# Side-chain replacements in a nanobody designed against 4a-hydroxytetrahydrobiopterin dehydratase

The target was 4a-hydroxytetrahydrobiopterin dehydratase from Myxococcia, possibly represented here by a single domain.

Target sequence: MSVSQLHVDHWARVSREGTAVLSRTFTFPDWKTALAFVNAAGAVADAQDHHPLVELTWGRVTLFVWTHDEGGVGPRDVALCHAINALSPA

The binder was a 125-residue nanobody (VHH), numbered sequentially rather than by an antibody scheme.

Starting sequence: QVQLQESGGGTVQPGGSLKLSCSAAPETDLIFYSVGWFRQAPGQEREFVAGIIWFSGKTYYADSVKGRFTISRDNAMNAVYLQMNSVKAEDTAVYYCAAASNVLKLRDPNYYDYWGQGTQVTVSS

The two are predicted to dock like this:
């Protein structure tokens, strides 16, 4: 997968503790709605056997997705981000 | 543990409209669920009609009903609605409301854990 194919709409490439990761922050009206999103994203992650780091606080979820290999971001990370994007309303 | 009750079925003329309702008890928290409408005509398998992921409001439709039917949710009433417009003879069926605890395979009736008893819709001249 080329570098150009590692872009995912709405996800930023950031450095986290020296590793390149894909990150996206989602906002919600309250704690319970944010938690419901985490449960849905978790089901998607389990189905792909590839899991994000999740930061959950009231009304806000930030996800970080990467693979423990050279470069940090690979095709499985992109696939997971696309599947998580599909949970968002149009 | 989720108990669903459909209502609103009946007879309607071709081209007419009908609104189905599906409600759960107030203590049931549907925010963790997807809710779908399915239908079954005599001699046919149960087929997906429309669905909604509760927390996001994202909706899905079978191609055969897209543009004619609208699914919606009402947090205050703890209910899901199916607005059926421009109905056709082929819409005649028993309509079922169902809930799934995950967001995978929302068009597949086998992935829904809880089902209502169904409400009959008959489209006739």
């Amino acid at each position: 997968m080329s570098v150009s194919q590692l872009h995912v709409d709405h996800w930023a490439r950031v450095s986290r503790e020296g590793t390149a990761v894909l990150s996206r922050t989602f906002t919600f009206p309250d704690w319970k709605t944010a938690l419901a999103f985490v449960n849905a994203a978790g089901a998607v992650a389990d189905a792909q056997d590839h899991h994000p780091l999740v930061e959950l606080t009231w009304g806000r979820v930030t996800l970080f997705v990467w693979t423990h290999d050279e470069g940090g971001v690979g095709p499985r990370d992109v696939a997971l981000c696309h599947a998580i994007n599909a949970l968002s309303p149009a | 543990q989720v108990q669903l009750q459909e209502s609103g079925g009946g007879t309607v003329q071709p081209g007419g409209s009908l609104k189905l309702s599906c409600s759960a008890a107030p203590e049931t928290d549907l925010i963790f669920y997807s809710v779908g409408w399915f239908r079954q005509a005599p001699g046919q398998e149960r087929e997906f009609v429309a669905g909604i992921i509760w927390f996001s409001g994202k909706t899905y439709y079978a191609d055969s009903v897209k543009g004619r039917f609208t699914i919606s949710r009402d947090n205050a009433m703890n209910a899901v609605y199916l607005q059926m417009n421009s109905v056709k003879a082929e819409d005649t069926a028993v309509y079922y409301c169902a809930a799934a605890s995950n967001v995978l395979k929302l068009r597949d009736p086998n992935y829904y854990d809880y089902w209502g008893q169904g409400t009959q819709v008959t489209v006739s001249s």

The site on the target comprised an alanine-rich helical face from K32 to A47, the nearby loop residue F28, and the C-terminal segment, where helical N85 to L87 led into a loop from S88 to A90. All structures and binding outcomes described here were computational predictions, not measurements. Each step modified the running best, initially the starting design, and was compared with it.

## 1. S56E

Binder S56, in CDR2, only grazed target L87 and P89. The S56E variant was predicted to bind far less tightly than the running best and was discarded. It could not be placed reliably on the target. A negative charge may have been unwelcome beside the backbone carbonyls at the end of the target's helix.

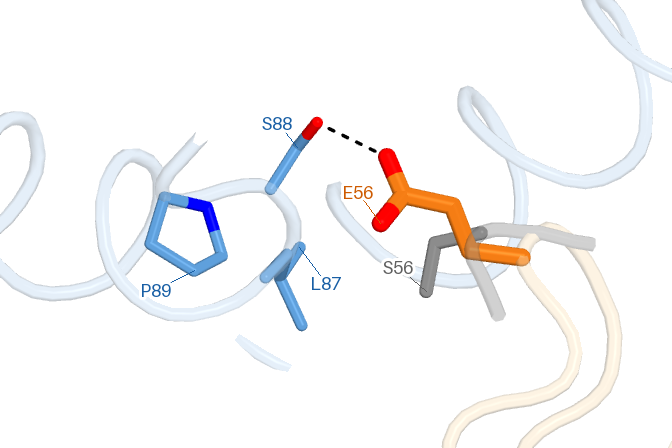
S56E near target L87, S88 and P89, with the old side chain gray, the new one orange and target residues blue. Dashes in these pictures mark polar contacts in a single prediction; the description keeps to bonds found in a majority of the models.

## 2. F55L and S56M

These CDR2 replacements affected F55, which rested against target F28, A36, F37 and A40, and S56, which brushed target L87 and P89. Predicted affinity was much lower, and neither was kept. No dependable binding mode emerged. Leucine may have covered the nonpolar patch less well than an aromatic ring, but its effect could not be separated from that of methionine.

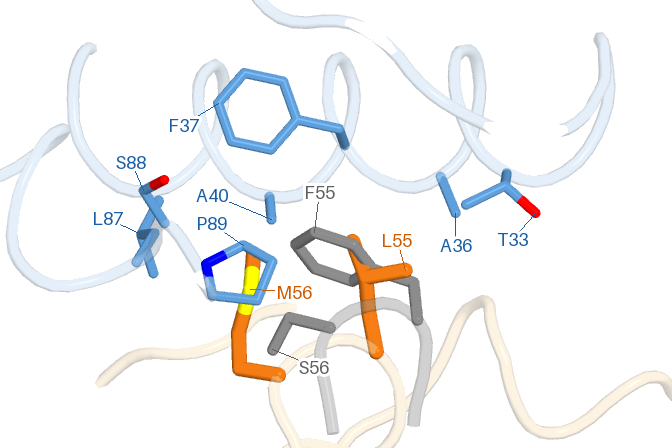
F55L and S56M with target A36, F37, A40, L87 and P89.

## 3. F32Y and L104S

Binder F32, in CDR1, lay against target K32, L35 and A36, while L104, in CDR3, contacted target A47. After F32Y and L104S, computed affinity fell sharply, and the pair was dropped. The arrangement of the complex was uncertain. Both replacements brought hydroxyl groups to largely nonpolar contacts, and either could have been responsible.

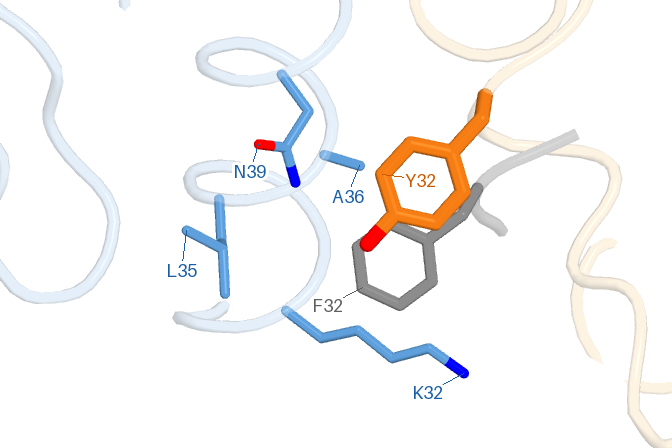
F32Y beside target K32, L35, A36 and N39.

## 4. K58R

Binder K58, in CDR2, donated a hydrogen bond to the backbone of target A86. Compared with the running best, K58R produced roughly equivalent predicted binding and was not adopted. Arginine made the same bond, suggesting that either long, basic side chain could serve this carbonyl.

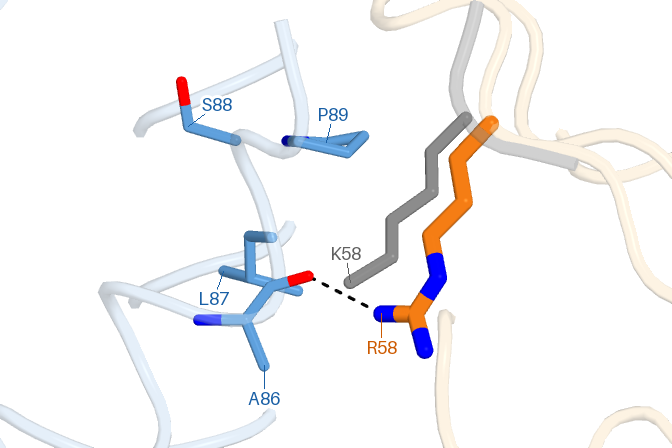
K58R beside target A86 to P89.

## 5. S56R and V103I

Binder S56 made only glancing contact with target L87 and P89, and V103, in CDR3, sat against target A40 and L87. Introducing S56R and V103I greatly decreased modelled affinity, so both were rejected. No trustworthy pose was obtained. Each added bulk near target L87, which made crowding plausible without identifying its source.

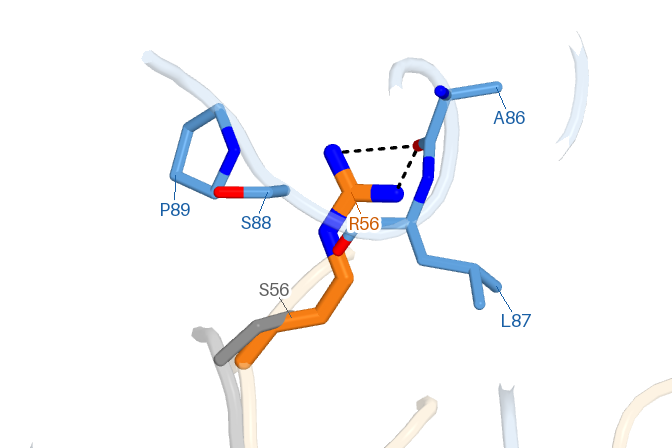
S56R beside target A86 to P89.

## 6. S56N

This replacement put an amide at binder position 56, where serine scarcely reached target L87 and P89. The variant was predicted to bind more tightly and became the running best. N56 formed a hydrogen bond to the backbone of target L87, although binder F32 lost contact with target K32. Asparagine probably supplied a donor that reached farther than serine's while remaining compact and uncharged.

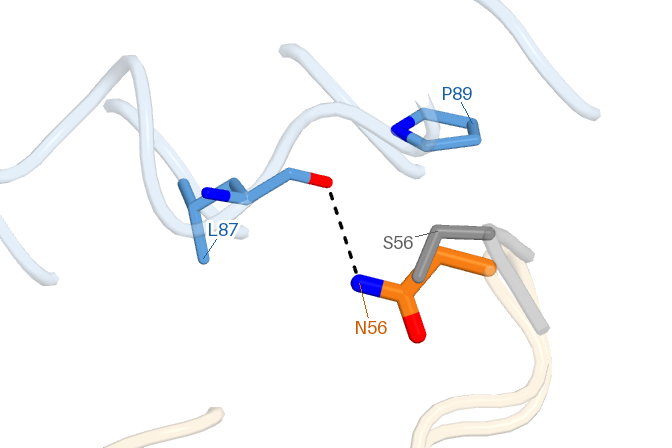
S56N with target L87 and P89.

## 7. D29E and K58R

Binder D29, in CDR1, formed a salt bridge with target K32, and K58 bonded to the backbone of target A86. With D29E and K58R, predicted affinity was higher, and both were carried forward.

E29 kept the salt bridge and also lay along target K32. R58 hydrogen-bonded to the backbones of target A86 and S88 and nestled against A86 and A90. The longer side chains apparently engaged both ends of the site more fully. K58R alone had been neutral before N56 was present, so the gain could not be assigned to either replacement.

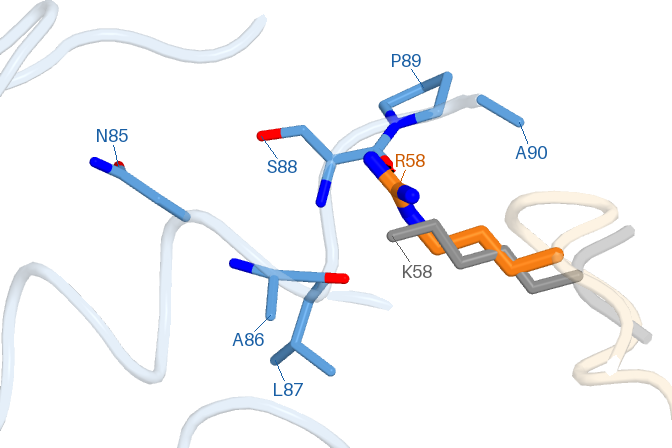
K58R alongside target N85 to A90.

## 8. F55T

In the running best, binder F55 covered target A36, F37 and A40. After F55T, expected affinity was far lower, and phenylalanine was retained. The variant had no well-defined position on the target. Small, polar threonine probably left uncovered a hydrophobic patch that the flat ring had filled.

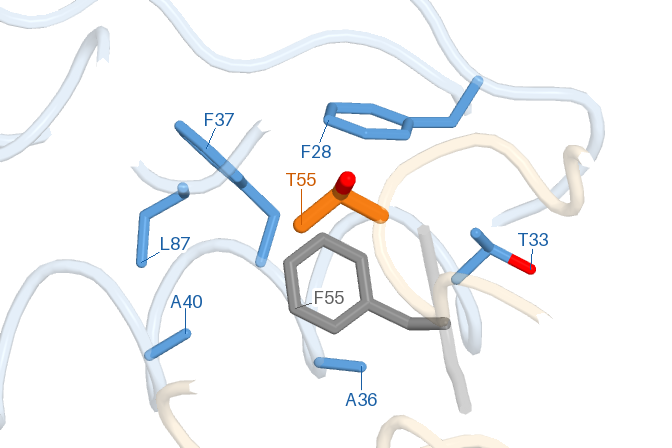
F55T with target F28, A36, F37 and A40.

## 9. R58P

Binder R58 bonded to the backbones of target A86 and S88 and leaned on A86 and A90. R58P produced much looser predicted binding and was set aside. The complex could not be modelled with confidence. Proline lacks the reach and donor groups of lysine and arginine, and it may also have distorted the binder's backbone.

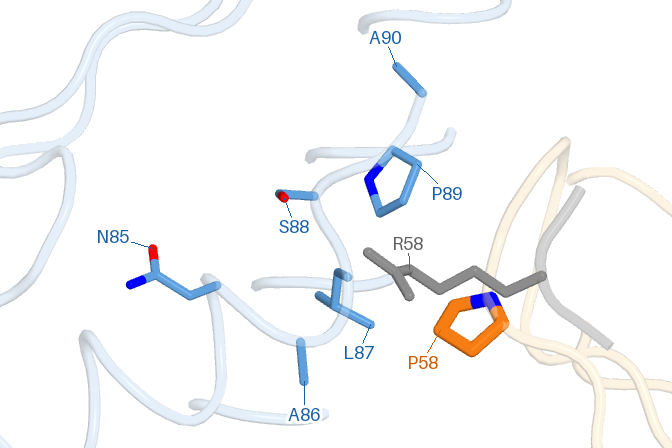
R58P alongside target N85 to A90.

## 10. L104F

Binder L104 now rested on target A43. Introducing L104F decreased computed affinity, and leucine stayed. The ring spread over target A43, V44 and A47, but binder R58 no longer pressed against target A86. The larger side chain may have shifted the nanobody enough to offset the added local contact.

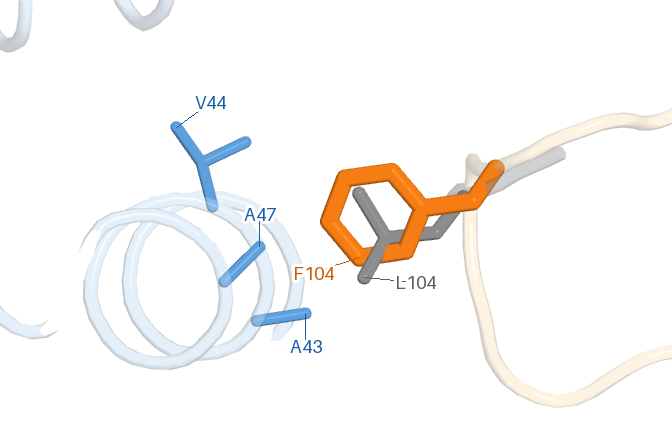
L104F with target A43, V44 and A47.

## 11. I31V

Binder I31, in CDR1, contacted target K32 and T33. The I31V variant was predicted to bind about as tightly as the running best, which remained unchanged. Valine touched the same residues, and binder F32 regained contact with target K32. Isoleucine's extra carbon therefore seemed dispensable.

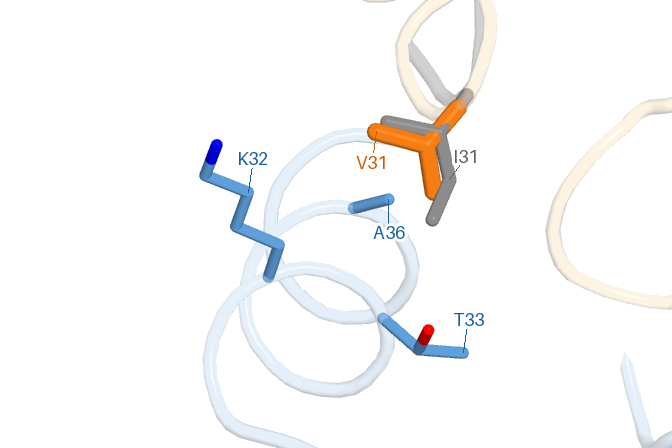
I31V with target K32, T33 and A36.

## 12. F32W and F55L

Binder F32 lay on target L35 and A36, and F55 on target A36, F37 and A40. With F32W and F55L, predicted affinity was far lower, and neither was retained. No credible binding geometry was found. Enlarging one side chain and shrinking the other may have spoiled the fit around target A36, though their separate effects were unknown.

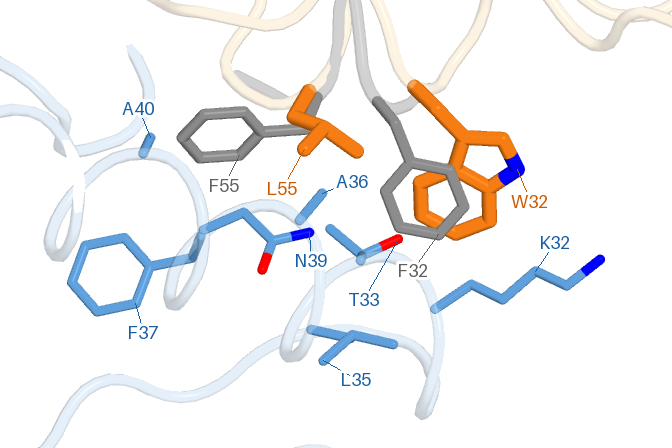
F55L and F32W, overlaid on the earlier design's pose, with target L35, A36, F37 and A40.

## 13. I31V and Y112M

Binder I31 touched target K32 and T33, whereas Y112, in CDR3, had no persistent contact with the target. After I31V and Y112M, modelled affinity rose, and this variant became the running best.

V31 contacted only target K32, and M112 likewise made no lasting contact. Because I31V alone had been neutral in the same background, the gain probably involved Y112M, alone or in combination. The contacts did not explain it.

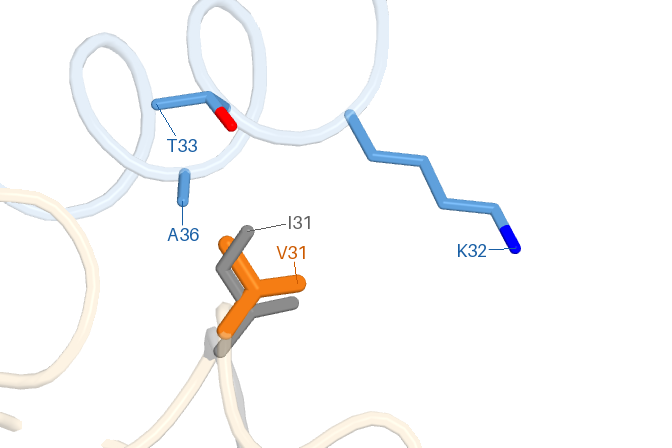
I31V beside target K32, T33 and A36.

## 14. E29G and N56A

Binder E29 lay along target K32 in a salt bridge, and N56 bonded to the backbone of target L87. Together, E29G and N56A produced far looser predicted binding and were discarded. The nanobody's placement became unreliable. Neither new residue could make its predecessor's side-chain bond, so either loss, or both, may have mattered.

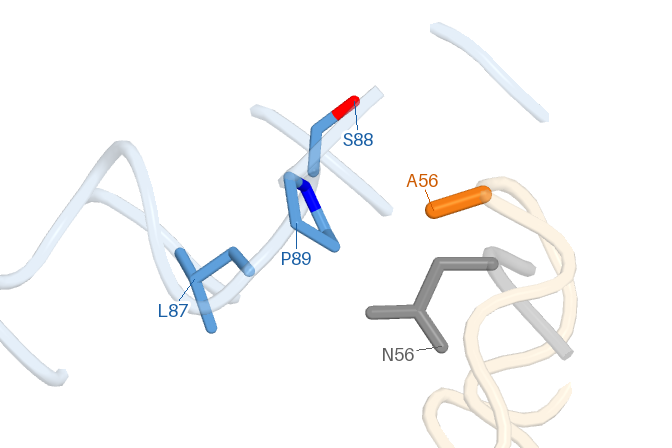
N56A near target L87, S88 and P89.

## 15. N56D and L104F

Binder N56 hydrogen-bonded to the backbone of target L87, while L104 contacted target A43 and V44. Introducing N56D and L104F greatly decreased expected affinity, and both were rejected. No convincing complex resulted. Charged aspartate cannot donate a side-chain hydrogen bond to a carbonyl, which may have compounded the penalty seen earlier for L104F alone.

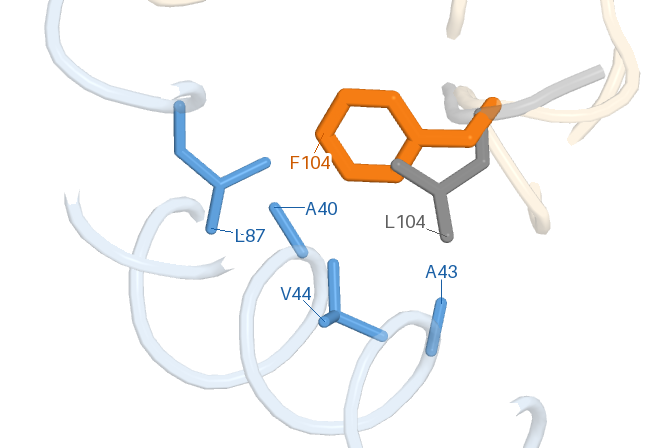
L104F with target A40, A43, V44 and L87.

## 16. F32W and F55Y

Binder F32 sat against target K32, L35 and A36, and F55 against target A36, F37 and A40. The variant carrying F32W and F55Y was predicted to bind far less tightly and was not kept.

W32 contacted target L35 and A36 but not K32. Y55 preserved the phenylalanine's contacts and added a hydrogen bond to the backbone of target L87, while binder L104 newly reached target A86 and L87. However, binder E29 no longer lay along target K32, R58 lost its bond to target A86, and V103 left target A40. One or both larger residues probably displaced the binder at a net cost.

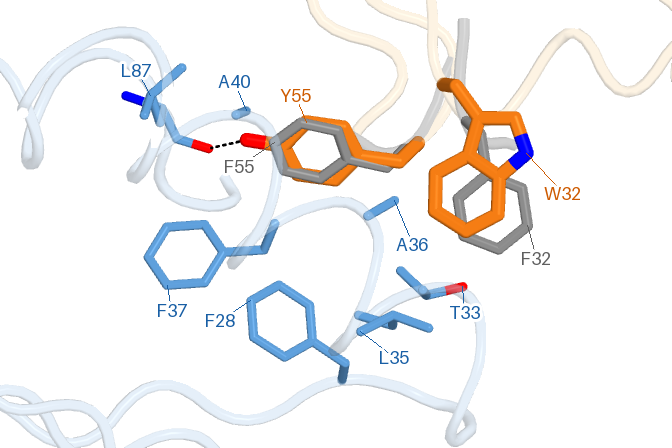
F55Y and F32W with target L35, A36, F37, A40 and L87.

## 17. F32I

This replacement exchanged the binder's F32 ring, which met target K32, L35 and A36, for a β-branched side chain. Predicted affinity was much lower, and phenylalanine remained. The variant's pose was left unresolved. Hydrophobicity alone appeared insufficient, perhaps because isoleucine lacked the ring's reach and flat face.

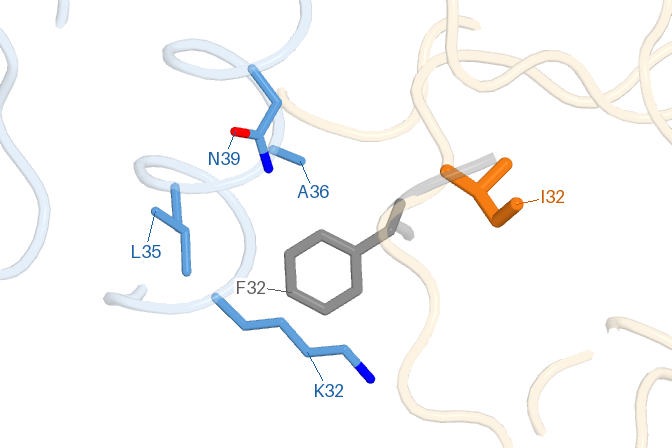
F32I with target K32, L35, A36 and N39.

## 18. F32L

Here leucine replaced binder F32 at its contact with target K32, L35 and A36. After F32L, computed affinity was far lower, and the running best stood. L32 merely skimmed target A36, and binder V103 lost contact with target A40. Leucine was probably too small to span this surface.

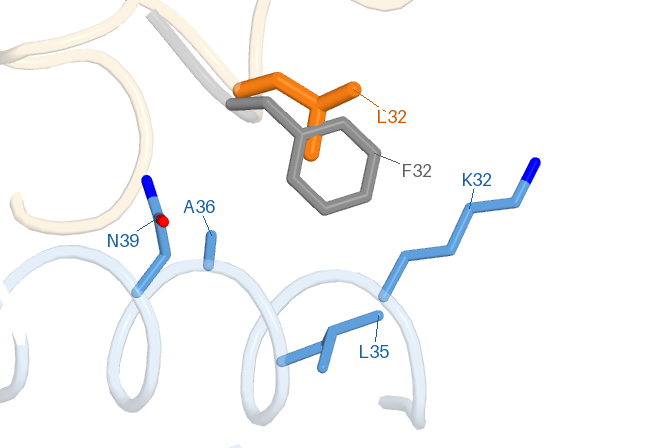
F32L with target K32, L35, A36 and N39.

## Final design

The best design overall came from step 13 and carried D29E, I31V, S56N, K58R and Y112M. It was predicted to bind far more tightly than the starting design, with a confidently modelled interface.

Final sequence: QVQLQESGGGTVQPGGSLKLSCSAAPETELVFYSVGWFRQAPGQEREFVAGIIWFNGRTYYADSVKGRFTISRDNAMNAVYLQMNSVKAEDTAVYYCAAASNVLKLRDPNYMDYWGQGTQVTVSS

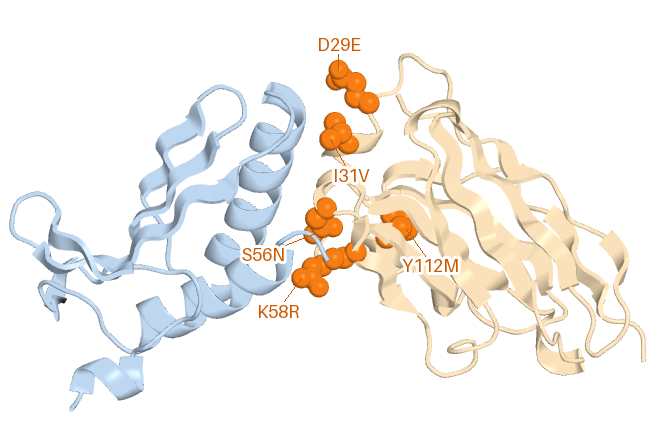
The final complex, with the target pale blue, the binder pale orange and side chains that differ from the start as orange spheres.

## What the target wants from a binder

The predictions favored a closely fitted hydrophobic core, with binder F32 on target K32, L35 and A36 and binder F55 on target A36, F37 and A40. Smaller residues fared poorly at both positions. Larger aromatics did too, although they were tested only in pairs of replacements. Aliphatic side chains completed the surface: valine or isoleucine at binder position 31 against target K32, V103 on target A40, and L104, in preference to phenylalanine, on target A43 and V44.

At the edges, the predictions favored an acidic residue at binder position 29 facing target K32, and hydrogen-bond donors facing the target's C-terminal backbone. Compact, neutral N56 served target L87, and long, basic R58 served target A86 and S88. Binder M112 accompanied a gain without a steady contact to explain it.

The results argued against an acid at binder position 56, proline at 58, and added bulk that gained local contacts while disturbing those elsewhere.